# A nanobody against a Sinorhizobium BON domain

The starting design was a 120-residue nanobody with no well-defined position on its target, a BON domain-containing protein from Sinorhizobium. Every structure and outcome described here was computed, and none was measured.

Target sequence: MILVTHDPSRQNCQGSDSASLIASVRCAIASEVPFDVTNLSYRVLGDSIVIEGNVVKRSDAELIHRIAEDIAGQGRVIMRVGGINH

Starting nanobody: QVQLQESGGGLVQPGGSLRLSCAASGSGFNIITMGWYRQAPGKQREQVATILRSGNAYYADSVKGRFTISRDNAKNTVYLQMNSLKPEDTAVYYCNALSRDSGGRVDYSWGQGTQVTVSS

Backbone model:
């Protein structure tokens, strides 16, 4: 029922407009992945969200992408992430 | 690998309530998100609600304040409490889950659907 916990950095994890959408995607990723994603950046490009940064494993990047699409919609997430380990 | 089974649909009068359940079964996976979509005759399937493992929930605007999603992580079961039902809520409701296996493969699974009919 309560959609936002008492963590102030995550209180706007809901909504469907652009700013609320970024907050929701960022909060969902931060809550659900078992690795550090604080270095990722998020911006709106048209009706899509662009996620940029570095992610060590390809499977971690796929998890981020799927969580983001569950919230933003299929085809509305653009991943521009690079890896440190090839 | 993840199998989803919905239950709890039925016929209800406007203003009534129903509670849907969806149990995930199988082995070798961790459920990341669970949720509900619906499809009315002649319309595209639409998201209704999604819940993260943390308990954070997201809703379509058309159901906010009337529907509540919850999950029991120990049972891998998601619930949708639907209150103040309207004829426009009539649809087949589908459970879904996003999962990750031990090798890191991500998979998206769907249930078979359960009919909800709101009619006098």
């Amino acid at each position: 029922m309560i959609l936002v916990t008492h963590d102030p950095s995550r209180q706007n994890c809901q909504g469907s407009d652009s700013a609320s959408l970024i907050a929701s995607v960022r909060c969902a990723i931060a809550s659900e992945v078992p690795f550090d994603v604080t270095n990722l950046s998020y911006r709106v490009l048209g009706d899509s969200i662009v996620i940029e940064g570095n992610v060590v494993k390809r499977s971690d990047a796929e998890l981020i992408h799927r969580i983001a699409e569950d919230i933003a919609g299929q085809g509305r997430v653009i991943m521009r992430v690079g890896g440190i380990n090839h | 690998q993840v199998q989803l089974q919905e239950s709890g649909g039925g016929l209800v009068q406007p203003g009534g309530s129903l509670r849907l359940s969806c149990a995930a079964s199988g082995s070798g996976f961790n459920i990341i998100t669970m949720g509900w979509y619906r499809q009315a005759p002649g319309k595209q399937r639409e998201q209704v609600a999604t819940i993260l493992r943390s308990g954070n929930a997201y809703y379509a605007d058309s159901v906010k304040g009337r529907f509540t999603i919850s999950r029991d992580n120990a049972k891998n079961t998601v619930y949708l409490q639907m209150n103040s039902l309207k004829p426009e809520d009539t649809a087949v409701y589908y459970c879904n889950a996003l999962s990750r296996d031990s090798g890191g493969r991500v998979d998206y699974s769907w249930g078979q659907g359960t009919q909800v009919t709101v009619s006098s």

Residues are numbered sequentially along each chain, not by an antibody scheme. Each round edited the incumbent, the best design up to that point, and was compared with it.

## CDR1 and the middle of CDR2

Round 1 made T33R in CDR1, and predicted binding was essentially unchanged. The nanobody found no settled position with either threonine or arginine, so there were no contacts to compare. The starting design remained the incumbent.

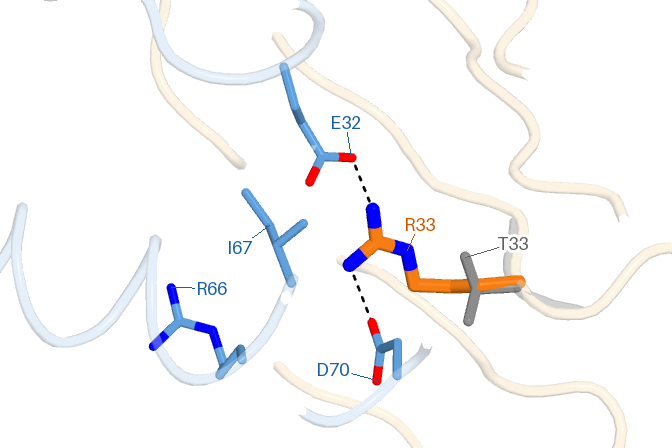
T33R near target Glu32, Arg66, Ile67 and Asp70, with the old binder laid onto the new pose, the old side chain gray, the new one orange and target residues blue. Dashes in these pictures mark polar contacts in a single prediction; the text counts only contacts that most of the models share.

Round 2 made R53H in CDR2, a predicted gain that was carried forward. The nanobody now had a defined pose, with the backbone of its His53 hydrogen-bonded to target Glu32. A main-chain bond does not itself explain a side-chain preference, but histidine may have fitted this spot more easily than the long, charged arginine.

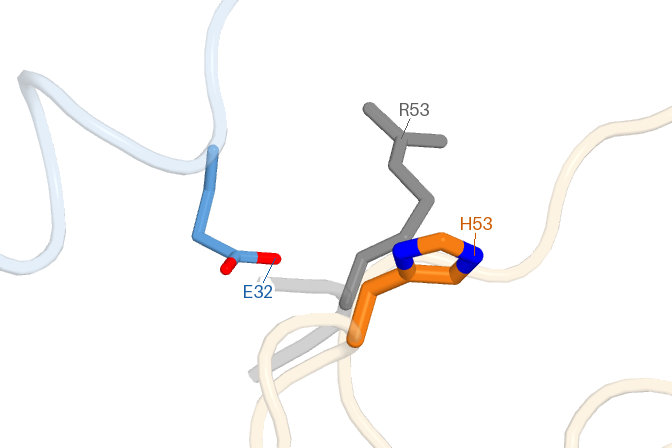
R53H beside target Glu32.

Round 3 paired I32W in CDR1 with H53M, and ranked far lower. Binder Ile32 had rested against target Leu63 and Ile67, while His53 had bonded to Glu32; the variant could not be placed reliably. Tryptophan may have been too bulky, or methionine a poor substitute for histidine, but the two effects could not be separated.

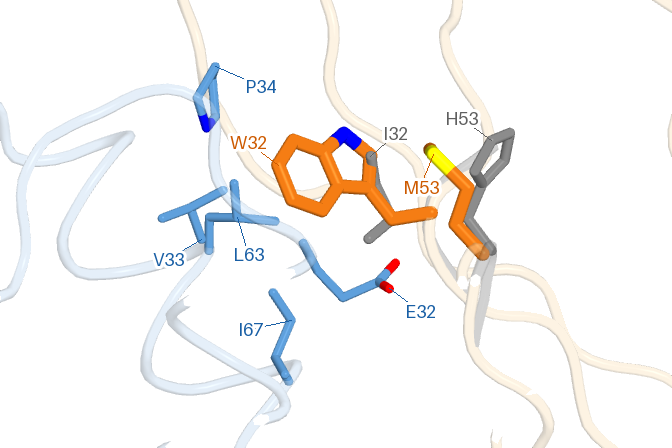
I32W and H53M laid onto the earlier pose, with target Glu32, Pro34, Leu63 and Ile67.

## The flanks and middle of CDR2

Round 4 tried Y58F in CDR2, which ranked about level with the incumbent and was not kept. Binder Tyr58 had lain against target Ile71, and phenylalanine touched both Ile71 and Ser24. The hydroxyl seemed dispensable, though removing it brought no clear benefit.

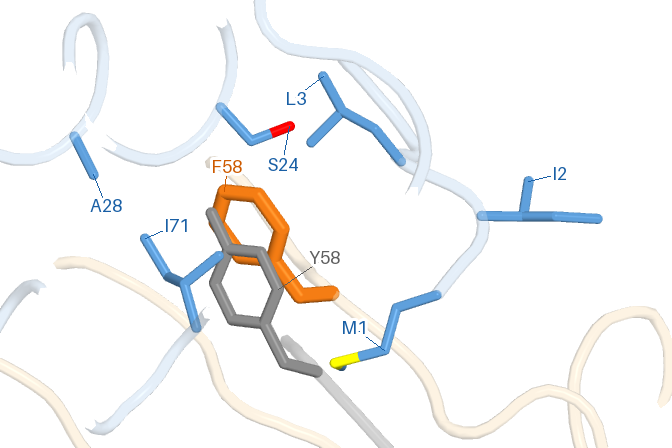
Y58F with target Ser24, Ala28 and Ile71.

In round 5, T50V and Y58F together gave stronger predicted binding, and both entered the incumbent. Binder Val50 sat against target Asp70, as threonine had, and Phe58 again reached Ser24 and Ile71. Valine is shaped like threonine but has a methyl in place of the hydroxyl, which may have avoided burying an unpaired polar group. Since Y58F alone had been neutral, the gain probably came from T50V or from the combination.

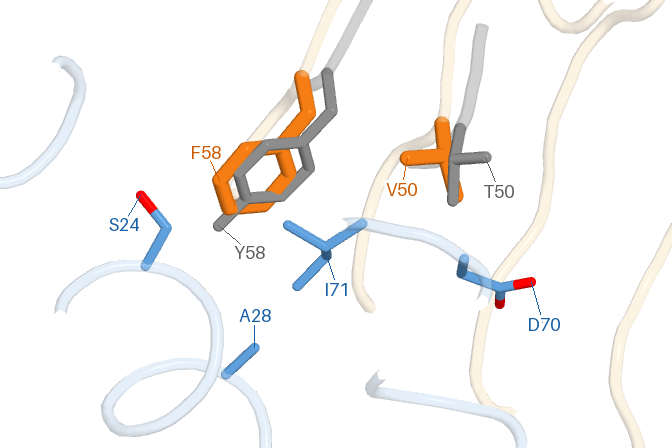
T50V and Y58F with target Ser24, Ala28, Asp70 and Ile71.

Round 6 combined L52R with H53R in CDR2, and the predicted loss was large. Binder Leu52 had covered target Ala28 and Glu32, next to the His53 backbone bond, and with two arginines the pose became uncertain. A nearby glutamate was evidently not enough to make positive charge welcome. Still, H53R undid an earlier gain, so L52R could not be blamed separately.

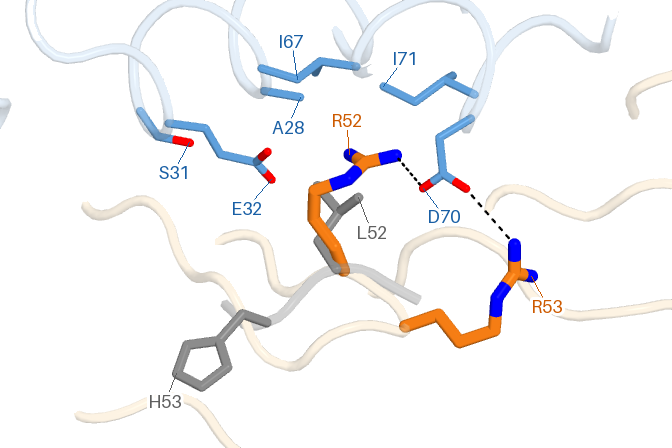
L52R and H53R with target Ala28, Ser31 and Glu32.

## CDR2 and the CDR3 contact with target Arg66 and Asp70

Round 7 introduced S54Y in CDR2 and Y108R in CDR3, and predicted binding was much weaker. Binder Ser54 had hydrogen-bonded to target Glu32 through both backbone and side chain, whereas tyrosine only grazed Ser31 and Glu32 in a shifted pose. Binder Tyr108 had packed against target Arg66 and Asp70, and hydrogen-bonded to the Arg66 backbone and to Asp70. Arginine kept the backbone bond and formed a salt bridge with Asp70, but lost the packing. Either edit could have caused the drop.

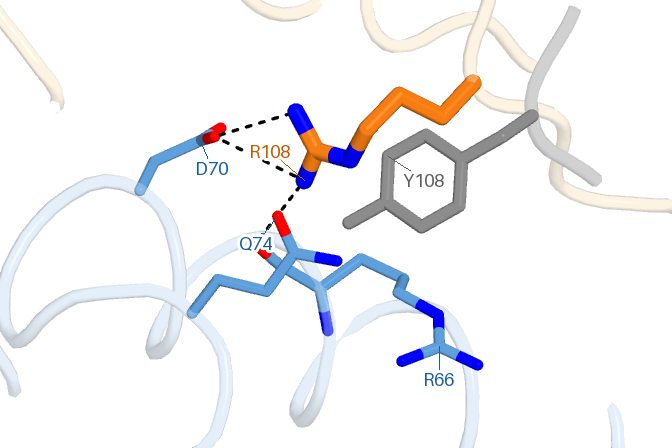
Y108R with target Arg66, Asp70 and Gln74.

Round 8 tested Y108K alone, which also ranked far lower. The tyrosine's contacts with target Arg66 and Asp70 gave way to an unresolved pose. Lysine could in principle pair with the aspartate, but it offers no flat ring and would bring positive charge close to Arg66.

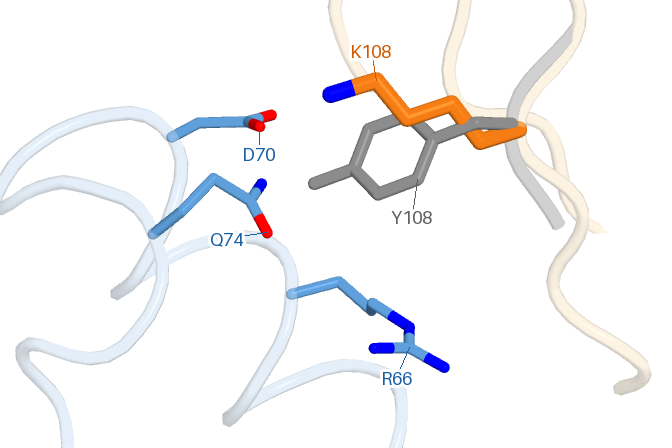
Y108K laid onto the earlier pose, with target Arg66, Asp70 and Gln74.

Round 9 made Y108F, which was expected to hurt considerably. The ring remained and only the hydroxyl was removed, yet the nanobody no longer docked consistently. Taken with the lysine result, this suggested that the position needed both a ring for packing and a hydroxyl for bonding to target Arg66 and Asp70.

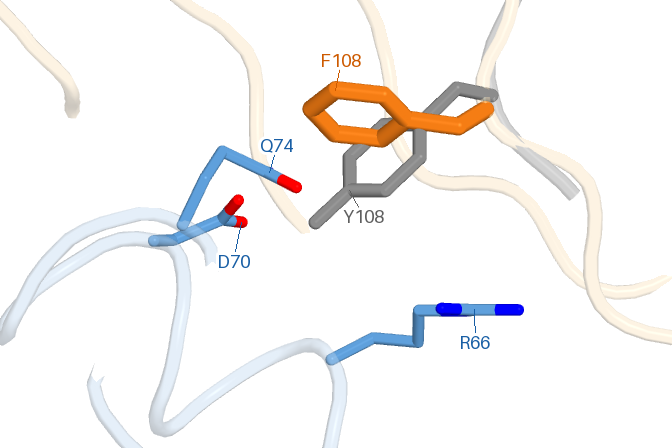
Y108F laid onto the earlier pose, with target Arg66, Asp70 and Gln74.

## The edges of CDR2 and CDR3

Round 10 placed N56Y in CDR2 and brought a large predicted loss. Binder Asn56 had made no persistent contact with the target, but with tyrosine there the whole pose was in doubt. The contacts did not explain this; an effect on loop shape is one possibility.

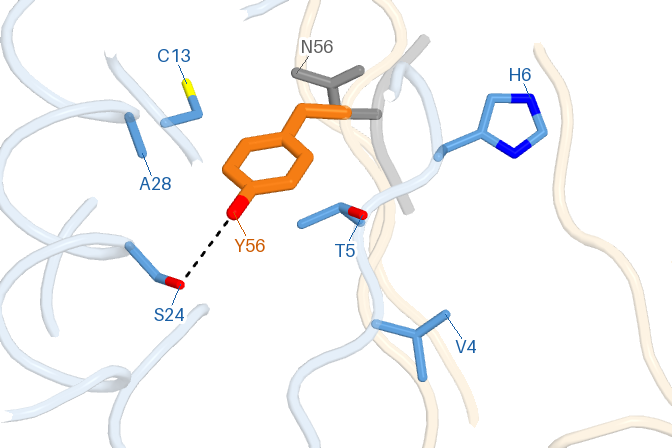
N56Y with target Val4, Thr5, His6, Ser24 and Ala28.

With G104H in CDR3, round 11 ranked well below the incumbent. Binder Gly104 had brushed target Ser59, and histidine added only a glancing contact with Lys57. So small a difference did not account for the result, although glycine allows backbone angles that this loop may have needed.

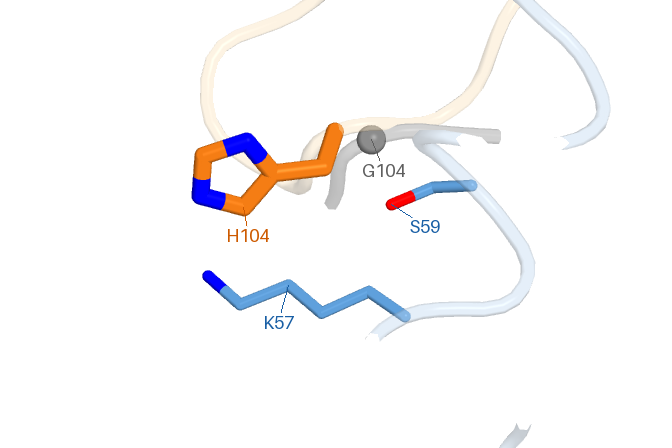
G104H with target Lys57 and Ser59.

Round 12 made V106W, also in CDR3, and predicted binding fell sharply. Binder Val106 had nestled against target Glu62 and Leu63, whereas the tryptophan variant had no dependable pose. A site against the helix that suited valine probably lacked room for an indole.

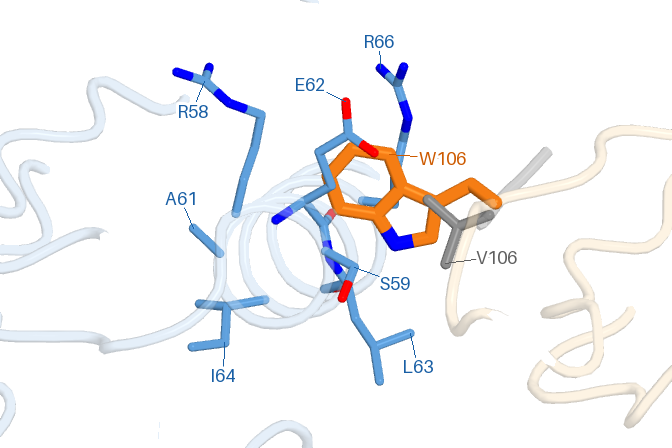
V106W laid onto the earlier pose, with target Ser59, Glu62, Leu63 and Arg66.

## Contacts with target Glu32 and around Leu63

Round 13 joined S54G to Y108F, and ranked far lower. The edits removed the binder hydroxyls that had reached target Glu32 at one end of the interface and Arg66 and Asp70 at the other, and no clear pose emerged. Y108F alone had already done as much, so this said little about glycine at position 54.

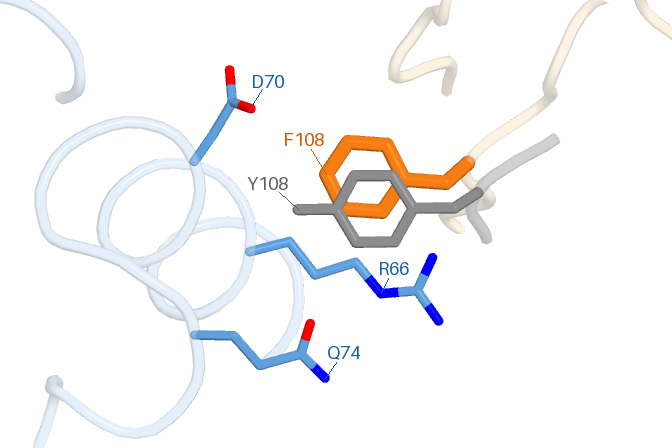
Y108F with target Arg66, Asp70 and Gln74.

Round 14 changed CDR3 with L98W and R100I, giving much weaker predicted binding. Binder Leu98 had leaned on target Arg66, while Arg100 had formed a salt bridge with Asp60 and lain across Leu63. The variant could not be positioned with confidence. Isoleucine cannot make that salt bridge and tryptophan may have crowded the helix, but neither edit was tested alone.

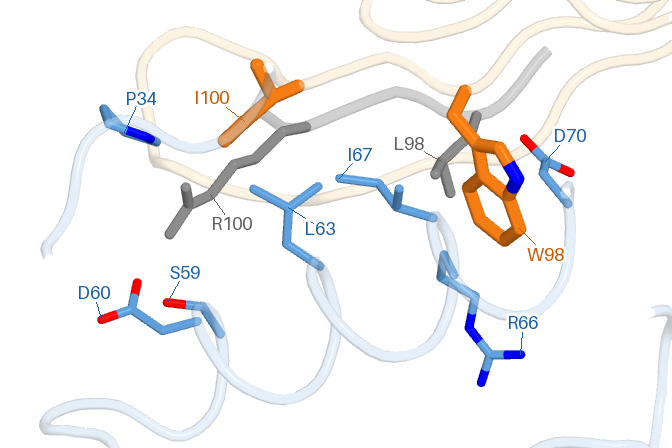
L98W and R100I with target Asp60, Leu63 and Arg66.

Round 15 made I32F in CDR1, which was expected to help and became the incumbent. Binder Ile32 had touched target Leu63 and Ile67, while phenylalanine touched only Leu63. Elsewhere, binder Leu98 gained contact with Leu63 and the Gly104 backbone bonded to target Ser59. Binder Arg100 lost its packing on Leu63, and Ser54 its side-chain bond to Glu32. The benefit may therefore have come from repacking around Leu63 more than from the ring's own contacts.

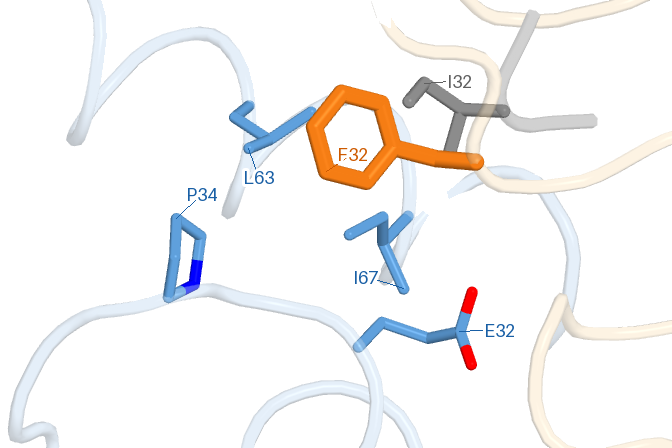
I32F with target Glu32, Pro34, Leu63 and Ile67.

Round 16 tried S54Y by itself, a large predicted loss, and the incumbent stood. Binder Ser54 had still held target Glu32 through its backbone, but tyrosine merely skimmed Ser31 and Glu32. The pose moved, and the bond from binder Gly104 to target Ser59 disappeared too. The bulky ring probably kept CDR2 from approaching the helix, so S54Y may also have contributed to the drop in round 7.

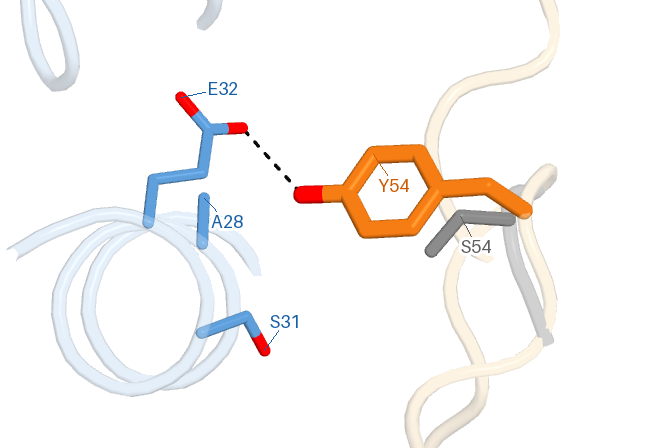
S54Y with target Ala28, Ser31 and Glu32, the old binder laid onto the new pose.

## The whole interface

The best design was the incumbent from round 15, carrying I32F, T50V, R53H and Y58F. It ranked far above the start and had a confidently predicted interface.

Final nanobody: QVQLQESGGGLVQPGGSLRLSCAASGSGFNIFTMGWYRQAPGKQREQVAVILHSGNAFYADSVKGRFTISRDNAKNTVYLQMNSLKPEDTAVYYCNALSRDSGGRVDYSWGQGTQVTVSS

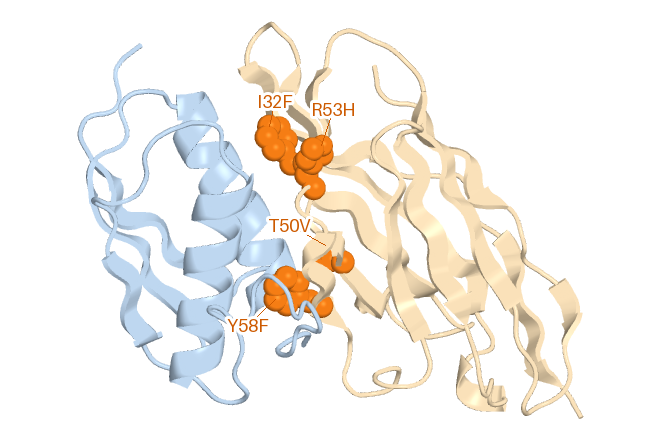
The final complex, with the target pale blue, the binder pale orange and side chains that differ from the start as orange spheres.

The predictions favored a binder spanning two helical stretches of the target, Ser24 to Glu32 and Ser59 to Ile71. On the first, they favored binder Leu52 against Ala28 and Glu32, with His53 and a small Ser54 bringing their backbones to Glu32. Binder Phe58 bridged target Ser24 and Ile71.

On the second, they favored moderately sized hydrophobic side chains around target Leu63, supplied by binder Phe32, Leu98 and Val106. Binder Arg100 paired with target Asp60 and, like Gly104, bonded to Ser59. Target Asp70 was packed against binder Val50 and hydrogen-bonded by Thr33, Tyr108 and, at its backbone, framework Gln47. The clearest preference was for tyrosine at binder position 108, where neither phenylalanine nor lysine could stand in.

The predictions argued against large rings at binder positions 54, 56, 104 and 106, and against adding positive charge simply because an acidic residue lay nearby. They favored modest changes in packing that kept the key hydrogen bonds in place.